Student: The target is a DUF2188 domain-containing protein from Hyphomicrobiales, and its site mixes greasy side chains with charged ones. How can a nanobody cover the first kind without stranding the second away from water?

Target sequence: MVTVQSGRHTYYVVQSFSLADGGYVMDKPIEARSEEAALAAARRLAVTKAVTLAFSRAGDPATGEFDGAVLIFSNGELPEELAGALGV

Starting nanobody: QVQLQESGGGLVQPGGSLRLSCAASGFTFSDYYMSWVRQAPGEGREWVSDISKSEKDKFYADSVKGRFTIARDNVKNTLYLLMDSLKSDDTAVYYCARTKEPLFAYGPGPADHWGQGTQVTVSS

Backbone model:
Amino acid sequence: MVTVQSGRHTYYVVQSFSLADGGYVMDKPIEARSEEAALAAARRLAVTKAVTLAFSRAGDPATGEFDGAVLIFSNGELPEELAGALGV
Amino acid sequence: QVQLQESGGGLVQPGGSLRLSCAASGFTFSDYYMSWVRQAPGEGREWVSDISKSEKDKFYADSVKGRFTIARDNVKNTLYLLMDSLKSDDTAVYYCARTKEPLFAYGPGPADHWGQGTQVTVSS
């Protein structure tokens, strides 16, 4: 759950995917308290998931202004256009 | 300017099917990821599906896997959601959204434009 606070805040997210016929199935994203927590959770998920990402995103939920994602961790073969969007 | 217009919603029985459409104008459609997001009464928004700019990569929430199919026509500037095997839990307003990144499912993040929504009601 995204916490609504005044001013800019950095969010840490872990996103994992399974492969299925017709595309990827995305798990519910996990919000982590820190970069270190995001990395630890992502490493655990990478053991069993086809694709696992951890990233941070700075922004202001009150205004909806967010910077682009900053990649912390990736494992597995990323879809081509997702890899391009993340700069990897 | 940027406009997203959903259509195709309605009342269906459980097990039924619907095809939602989202007509886009005012921007270069093929430059953007497109998404479906839904909201049931009294609940927060739930991400449903993303499709990449070229249609190569399709992403689905676990709750709709195997039942919904996302598609787009970059010539007609139209996004689609083919919904099969509908359940009462699928009852919601369905929105299309434009985004730069497929990680739309997290928070209020990258979606920068939304349609006005189309109601889907699944009841016997």

Tutor: We can compare variants to see. Every structure and every verdict on binding here comes from computation, not from experiment. Numbering runs sequentially along each chain, with no antibody scheme, and residues belong to the binder unless I assign them to the target.

Student: Would the E55G, A105I variant bind the target more weakly than the starting design, or more strongly?

Tutor: More strongly, the prediction says, so both changes carry forward. In CDR3, Ala105 has no stable contact, whereas Ile105 reaches target Arg57. In CDR2, Gly55 only grazes target Glu81, but removing an acid near it may ease repulsion. Either change could be responsible, and the gain comes despite Lys56 losing its salt bridge to target Glu80.

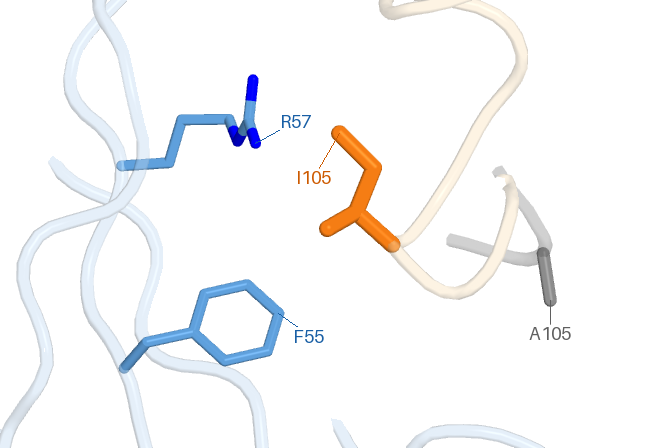
A105I near target Phe55 and Arg57, with the old binder laid onto the new pose; old side chains are gray, new ones orange and target residues blue. Here and below, any dashes link polar atoms that lie close in one sampled model; the text follows the consensus of the predictions, so the two can differ.

Student: What's the likely effect of E101Y, P102F and F104W?

Tutor: Likely a large loss in predicted binding. In the best design so far, Glu101 pairs with target Arg57, Pro102 rests on target Leu82, and Phe104 lies against target Met26 and Phe55. The variant cannot be placed reliably, so crowding by the bigger rings is only a guess.

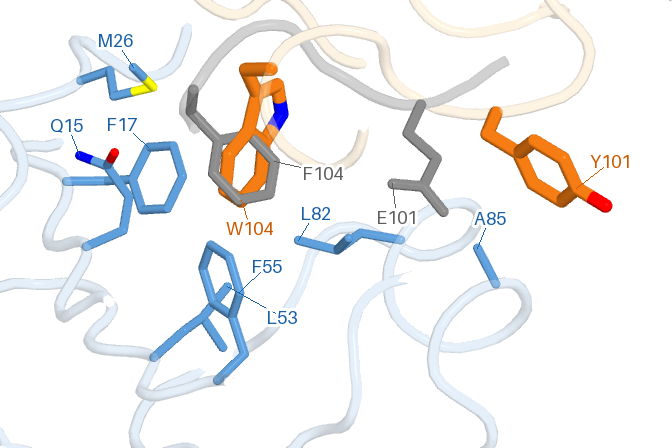
F104W and E101Y, with target residues including Phe17, Met26, Phe55 and Leu82.

Student: Is combining K53Y, K56Y and F104I harmful or helpful?

Tutor: Very harmful, apparently, as modelled. Beforehand, the Lys53 backbone hydrogen-bonds to target Glu81, Lys56 brushes that same acid, and Phe104 sits on hydrophobic side chains. Losing positive charge or the ring could matter, but there is no trustworthy pose to show which.

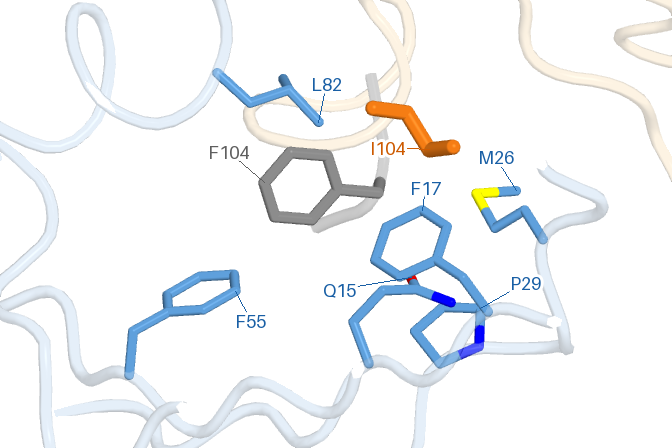
F104I, with target residues including Phe17, Met26 and Phe55.

Student: Can Y33W be regarded as beneficial for engaging the target?

Tutor: Yes, the predicted benefit is large, and it carries forward. Tyr33 in CDR1 hydrogen-bonds to the backbone of target Glu81. Trp33 instead lies across target Glu81, Leu82 and Ala85, while Phe104 gains contact with target Phe17. The broad indole probably earns more by covering this helix than the hydroxyl does by bonding to it.

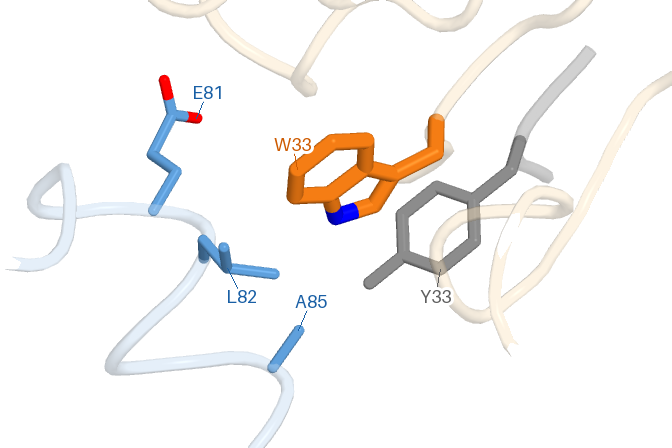
Y33W beside target Glu81, Leu82 and Ala85.

Student: G55S: keep or toss, binding-wise?

Tutor: Either. Predicted binding is about the same, so Gly55 stays. Both residues merely skim target Glu81, and the added hydroxyl finds no partner on the target.

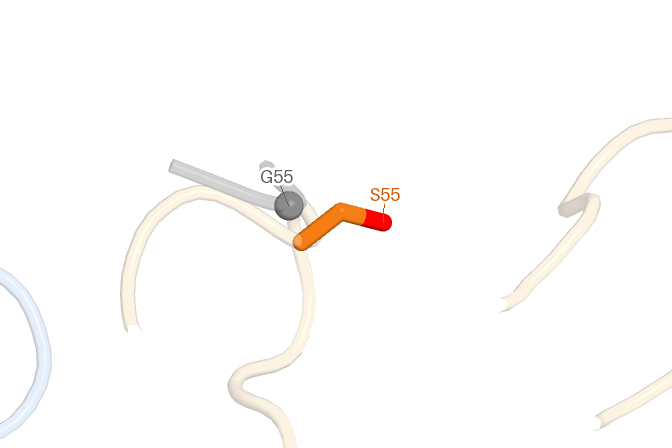
G55S, with no target residue close enough to draw.

Student: Would E101Y with G107D help or hurt the interaction?

Tutor: Neither, really, in the prediction, and the pair is left behind. Glu101 and Gly107 both have marginal contact with target Arg57. Asp107 forms a salt bridge with it, while Tyr101 has no lasting partner. Elsewhere, Phe104 gains target Leu53 and Asp62 loses target Val25, so gains and losses may cancel.

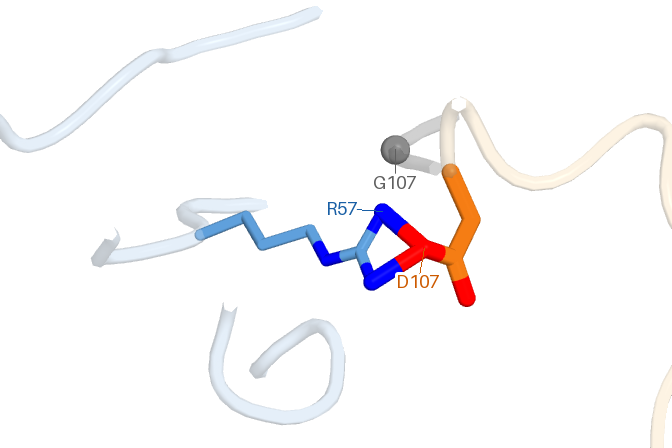
G107D beside target Arg57.

Student: Would the I105L, Y106F variant bind more weakly than the best design so far, or more strongly?

Tutor: More weakly, by prediction. Leu105 keeps the contact of Ile105 with target Phe55 and adds target Leu86. The ring at 106, now without its hydroxyl, moves from target Val13 to target Ala69. Phe59 gains target Met26, but Trp33 loses target Ala85. These exchanges don't clearly explain the decline.

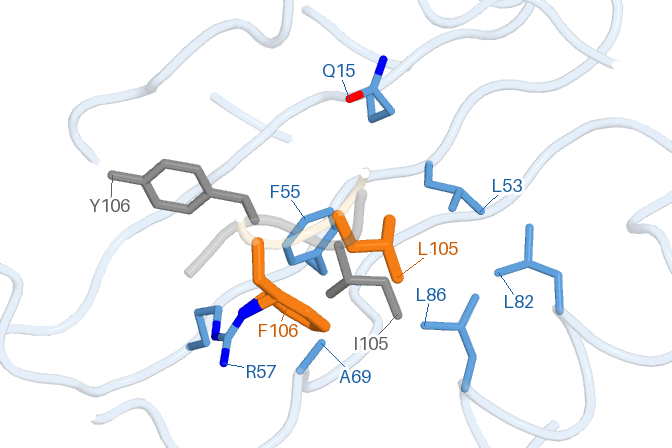
I105L and Y106F, with target residues including Phe55, Ala69 and Leu86.

Student: What's the likely effect of Y106I?

Tutor: Likely no real change in computed binding, so Tyr106 stays. Its contact with target Val13 gives way to a hydrogen bond from the Ile106 backbone to target Arg57. The ring seems dispensable in this setting.

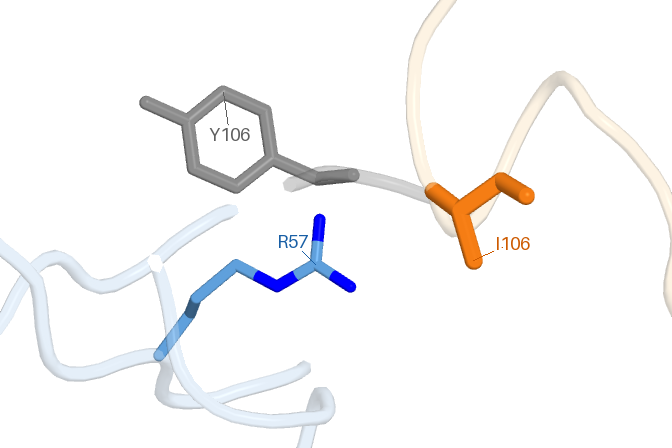
Y106I near target Arg57, with the old binder laid onto the new pose.

Student: Is D57N harmful or helpful?

Tutor: Harmful, apparently, for predicted binding. The binder's Asp57 sits against target Pro79 and hydrogen-bonds to the backbone of target Glu81, despite their like charges. Asn57 keeps the packing and removes the repulsion, but loses the bond. A carboxylate may suit this spot because the start of a helix exposes backbone NH groups.

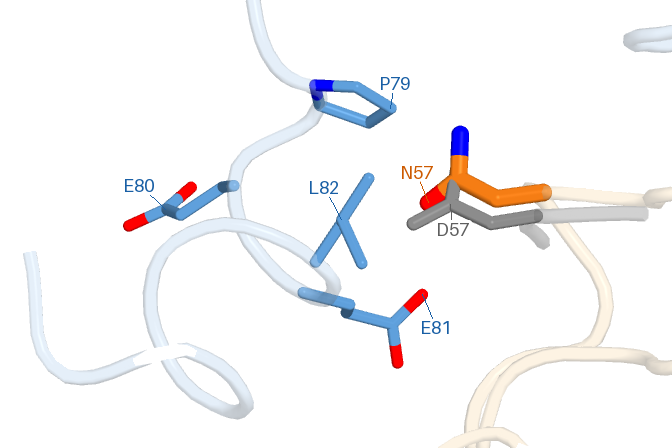
D57N beside target Pro79, Glu80, Glu81 and Leu82.

Student: Can D57I, F59W and P108T together be regarded as beneficial?

Tutor: No, they are predicted to be severely detrimental, and the binder sits differently. Ile57 trades the aspartate's hydrogen bond for wider packing that includes target Phe17 and Met26. Phe59 nestles among target Phe17, Tyr24, Pro79 and Leu82, whereas Trp59 meets target Met26 and Pro29. Thr108 loses the proline's contact with target Phe66. Added hydrophobic bulk seems a poor substitute for the original fit.

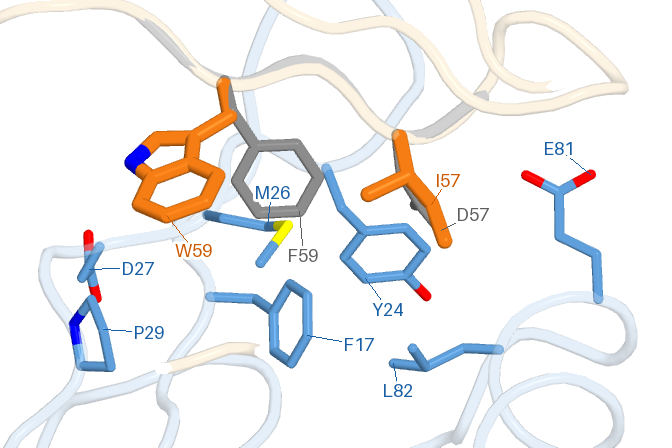
D57I and F59W near target Phe17, Tyr24, Met26 and Pro29, with the old binder laid onto the new pose.

Student: S54D: keep or toss?

Tutor: Toss; predicted binding worsens. Ser54 bonds to target Glu81 through both backbone and hydroxyl. Asp54 keeps only the backbone bond and puts acid beside acid. Ser52 and Asp57 also lose their bonds to that glutamate, suggesting that repulsion unsettles the surrounding network.

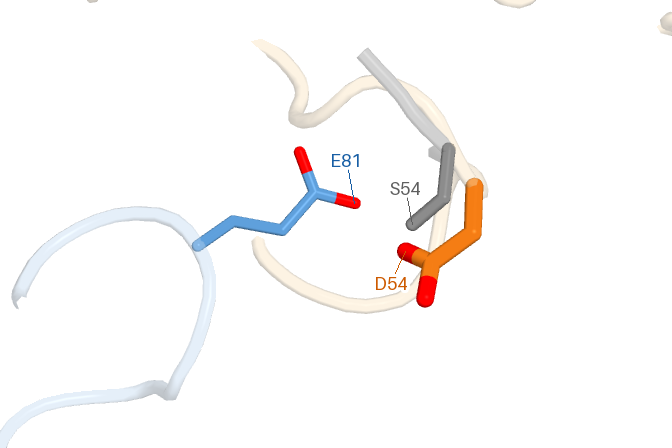
S54D beside target Glu81.

Student: Would K58M with P108L help or hurt?

Tutor: Neither, really, as computed, so neither is adopted. Residue 58 bonds to target Tyr24 backbone to backbone, which methionine does as readily as lysine. Leu108 gives up target Phe66, Trp33 gives up target Ala85, and Asp57 loses its bond to target Glu81, all without evident cost. That bond alone may therefore not explain D57N.

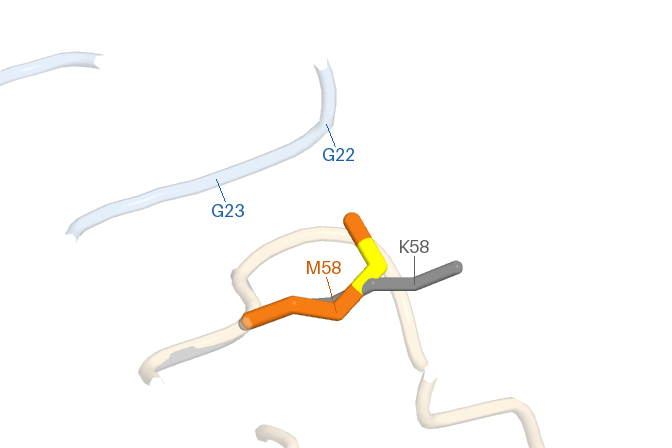
K58M near target Gly22 and Gly23.

Student: Would the D57Q, F104Y, P108L variant bind more weakly or more strongly?

Tutor: Far more weakly, the prediction suggests. It alters residues that touch the target at Pro79 and Glu81, around Phe17, and at Phe66, and no dependable pose shows what replaces those contacts. Since P108L is tolerated in the previous design, suspicion falls on the other two changes.

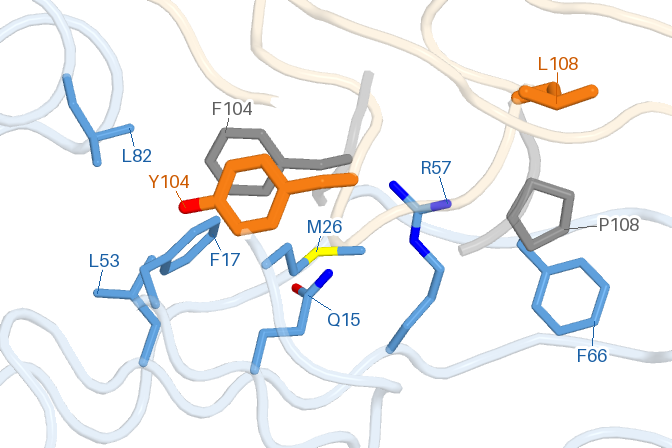
F104Y and P108L near target Gln15, Phe17, Met26 and Phe66, with the variant laid onto the earlier design's pose.

Student: What's the likely effect of D57L, I105L and P108I?

Tutor: Likely a large loss in modelled binding. Leu57 touches target Pro79, Glu81 and Leu82 without the aspartate's hydrogen bond. Leu105 adds target Leu86 and a backbone bond to target Arg57, while Ile108 leaves target Phe66. The binder shifts, breaking the backbone bonds from Lys58 and Tyr60 to the target strand carrying Tyr24 and Met26, which plausibly outweighs the gains.

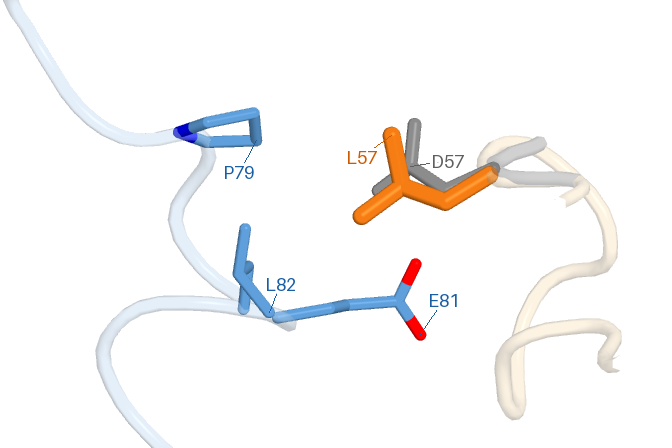
D57L near target Pro79, Glu81 and Leu82, with the old binder laid onto the new pose.

Student: Is D57L with E101G and P108G harmful or helpful?

Tutor: Very harmful, according to the prediction. Leu57 again offers only packing, and the binder again shifts: Lys58 loses its bond to target Tyr24, and Phe59 leaves target Tyr24 and Leu82. The glycines hardly reach the target and may loosen CDR3. Every replacement of Asp57 so far fares worse, though only D57N isolates the position.

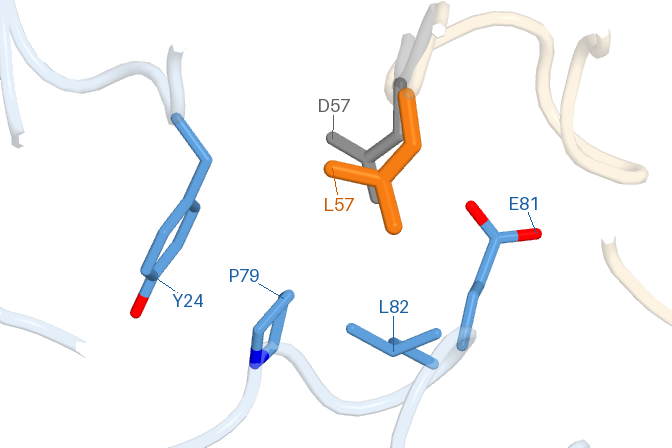
D57L near target Tyr24, Pro79, Glu81 and Leu82, with the old binder laid onto the new pose.

Student: Can G55P, F59Y and Y106R be regarded as beneficial?

Tutor: No, they are expected to be strongly detrimental. Tyr59 gains target Met26 but loses the phenylalanine's contacts with target Tyr24 and Pro79. Arg106 gives up target Val13 and only brushes target Arg57. Pro55 makes no stable contact and may strain a turn where glycine fits. The blame can't be divided among them.

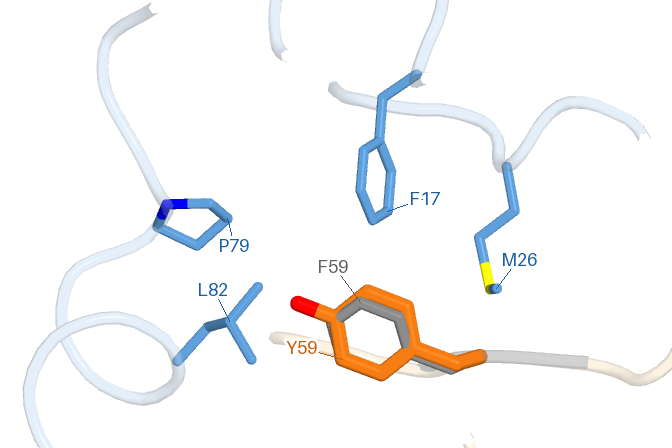
F59Y near target Phe17, Met26, Pro79 and Leu82, with the old binder laid onto the new pose.

Student: S54R, F104L and G107P: keep or toss?

Tutor: Keep all three; predicted binding improves. Where Ser54 offers a hydroxyl, Arg54 forms salt bridges with target Glu80 and Glu81. Leu104 is smaller than phenylalanine but still covers target Phe17 and Met26 and keeps the backbone bond to target Gln15. Unlike the barely engaged Gly107, Pro107 fits against target Tyr11, Arg57 and Phe66, and its backbone bonds to that arginine. Charge pairing and a stiffer loop may both contribute, but no change is isolated.

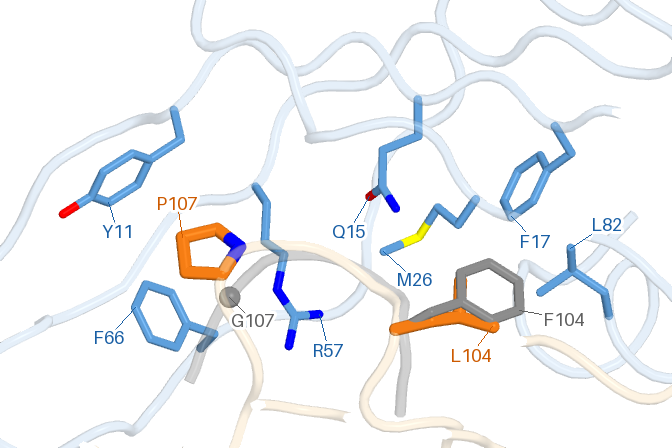
F104L and G107P, with target residues including Tyr11, Phe17, Met26, Arg57 and Phe66.

Student: Would P107G with P110A help or hurt?

Tutor: Hurt, and badly, in the prediction. Gly107 loses everything Pro107 touches, Glu101 and Ile105 let go of target Arg57, and Tyr106 leaves target Val13. Pro110 only grazes target Gly64, and Ala110 has no steady partner. That points toward position 107, although either proline could be holding the loop in shape.

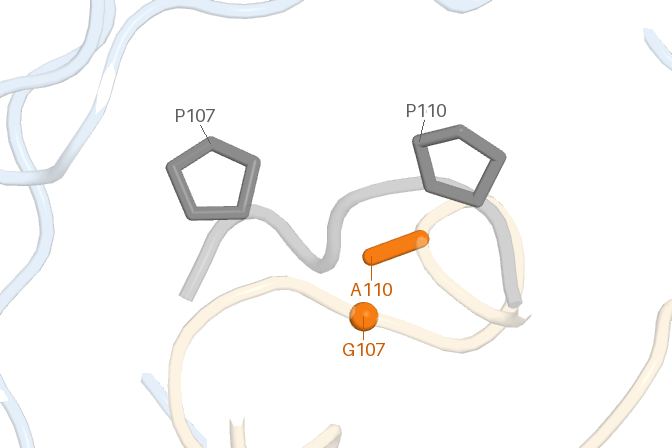
P107G and P110A, with the old binder laid onto the new pose and no target residue close enough to draw.

Student: Which design ranks highest overall?

Tutor: The one carrying Y33W, S54R, E55G, F104L, A105I and G107P. Its interface is modelled with confidence, and it is predicted to bind far better than the start.

Its sequence: QVQLQESGGGLVQPGGSLRLSCAASGFTFSDYWMSWVRQAPGEGREWVSDISKRGKDKFYADSVKGRFTIARDNVKNTLYLLMDSLKSDDTAVYYCARTKEPLLIYPPGPADHWGQGTQVTVSS

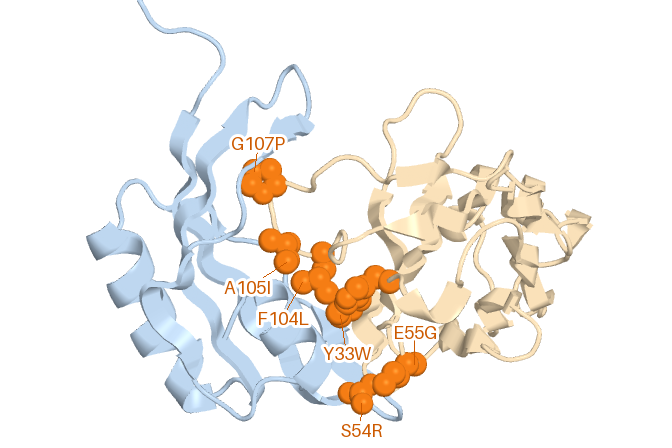
The whole final complex, with the target pale blue, the binder pale orange and side chains that differ from the start as orange spheres.

Student: So what does this target want from a binder?

Tutor: Around the target's acidic Glu80 and Glu81, the predictions favor hydrogen-bond donors and positive charge, supplied by Ser52, Arg54 and Lys56. Asp57 is the exception, apparently because it engages the backbone there. They also favor a broad ring on that helix, with Trp33 the clearest single gain.

For the hydrophobic surface around target Phe17 and Met26, the favored design uses Phe59 and Leu104, while Lys58 and Tyr60 pair with the target strand through their backbones. Around target Arg57, it combines the acid Glu101 with nonpolar Ile105 and rigid Pro107. Positions 55, 58, 106 and 108 tolerate at least some variation.

The predictions argue against an acid at 54 and against replacing Asp57. Less certainly, since those changes come in groups, they disfavor larger rings at 59 or 104 and removing Pro107 and Pro110 together. Extra packing appears not to pay when it pulls the binder off the target strand.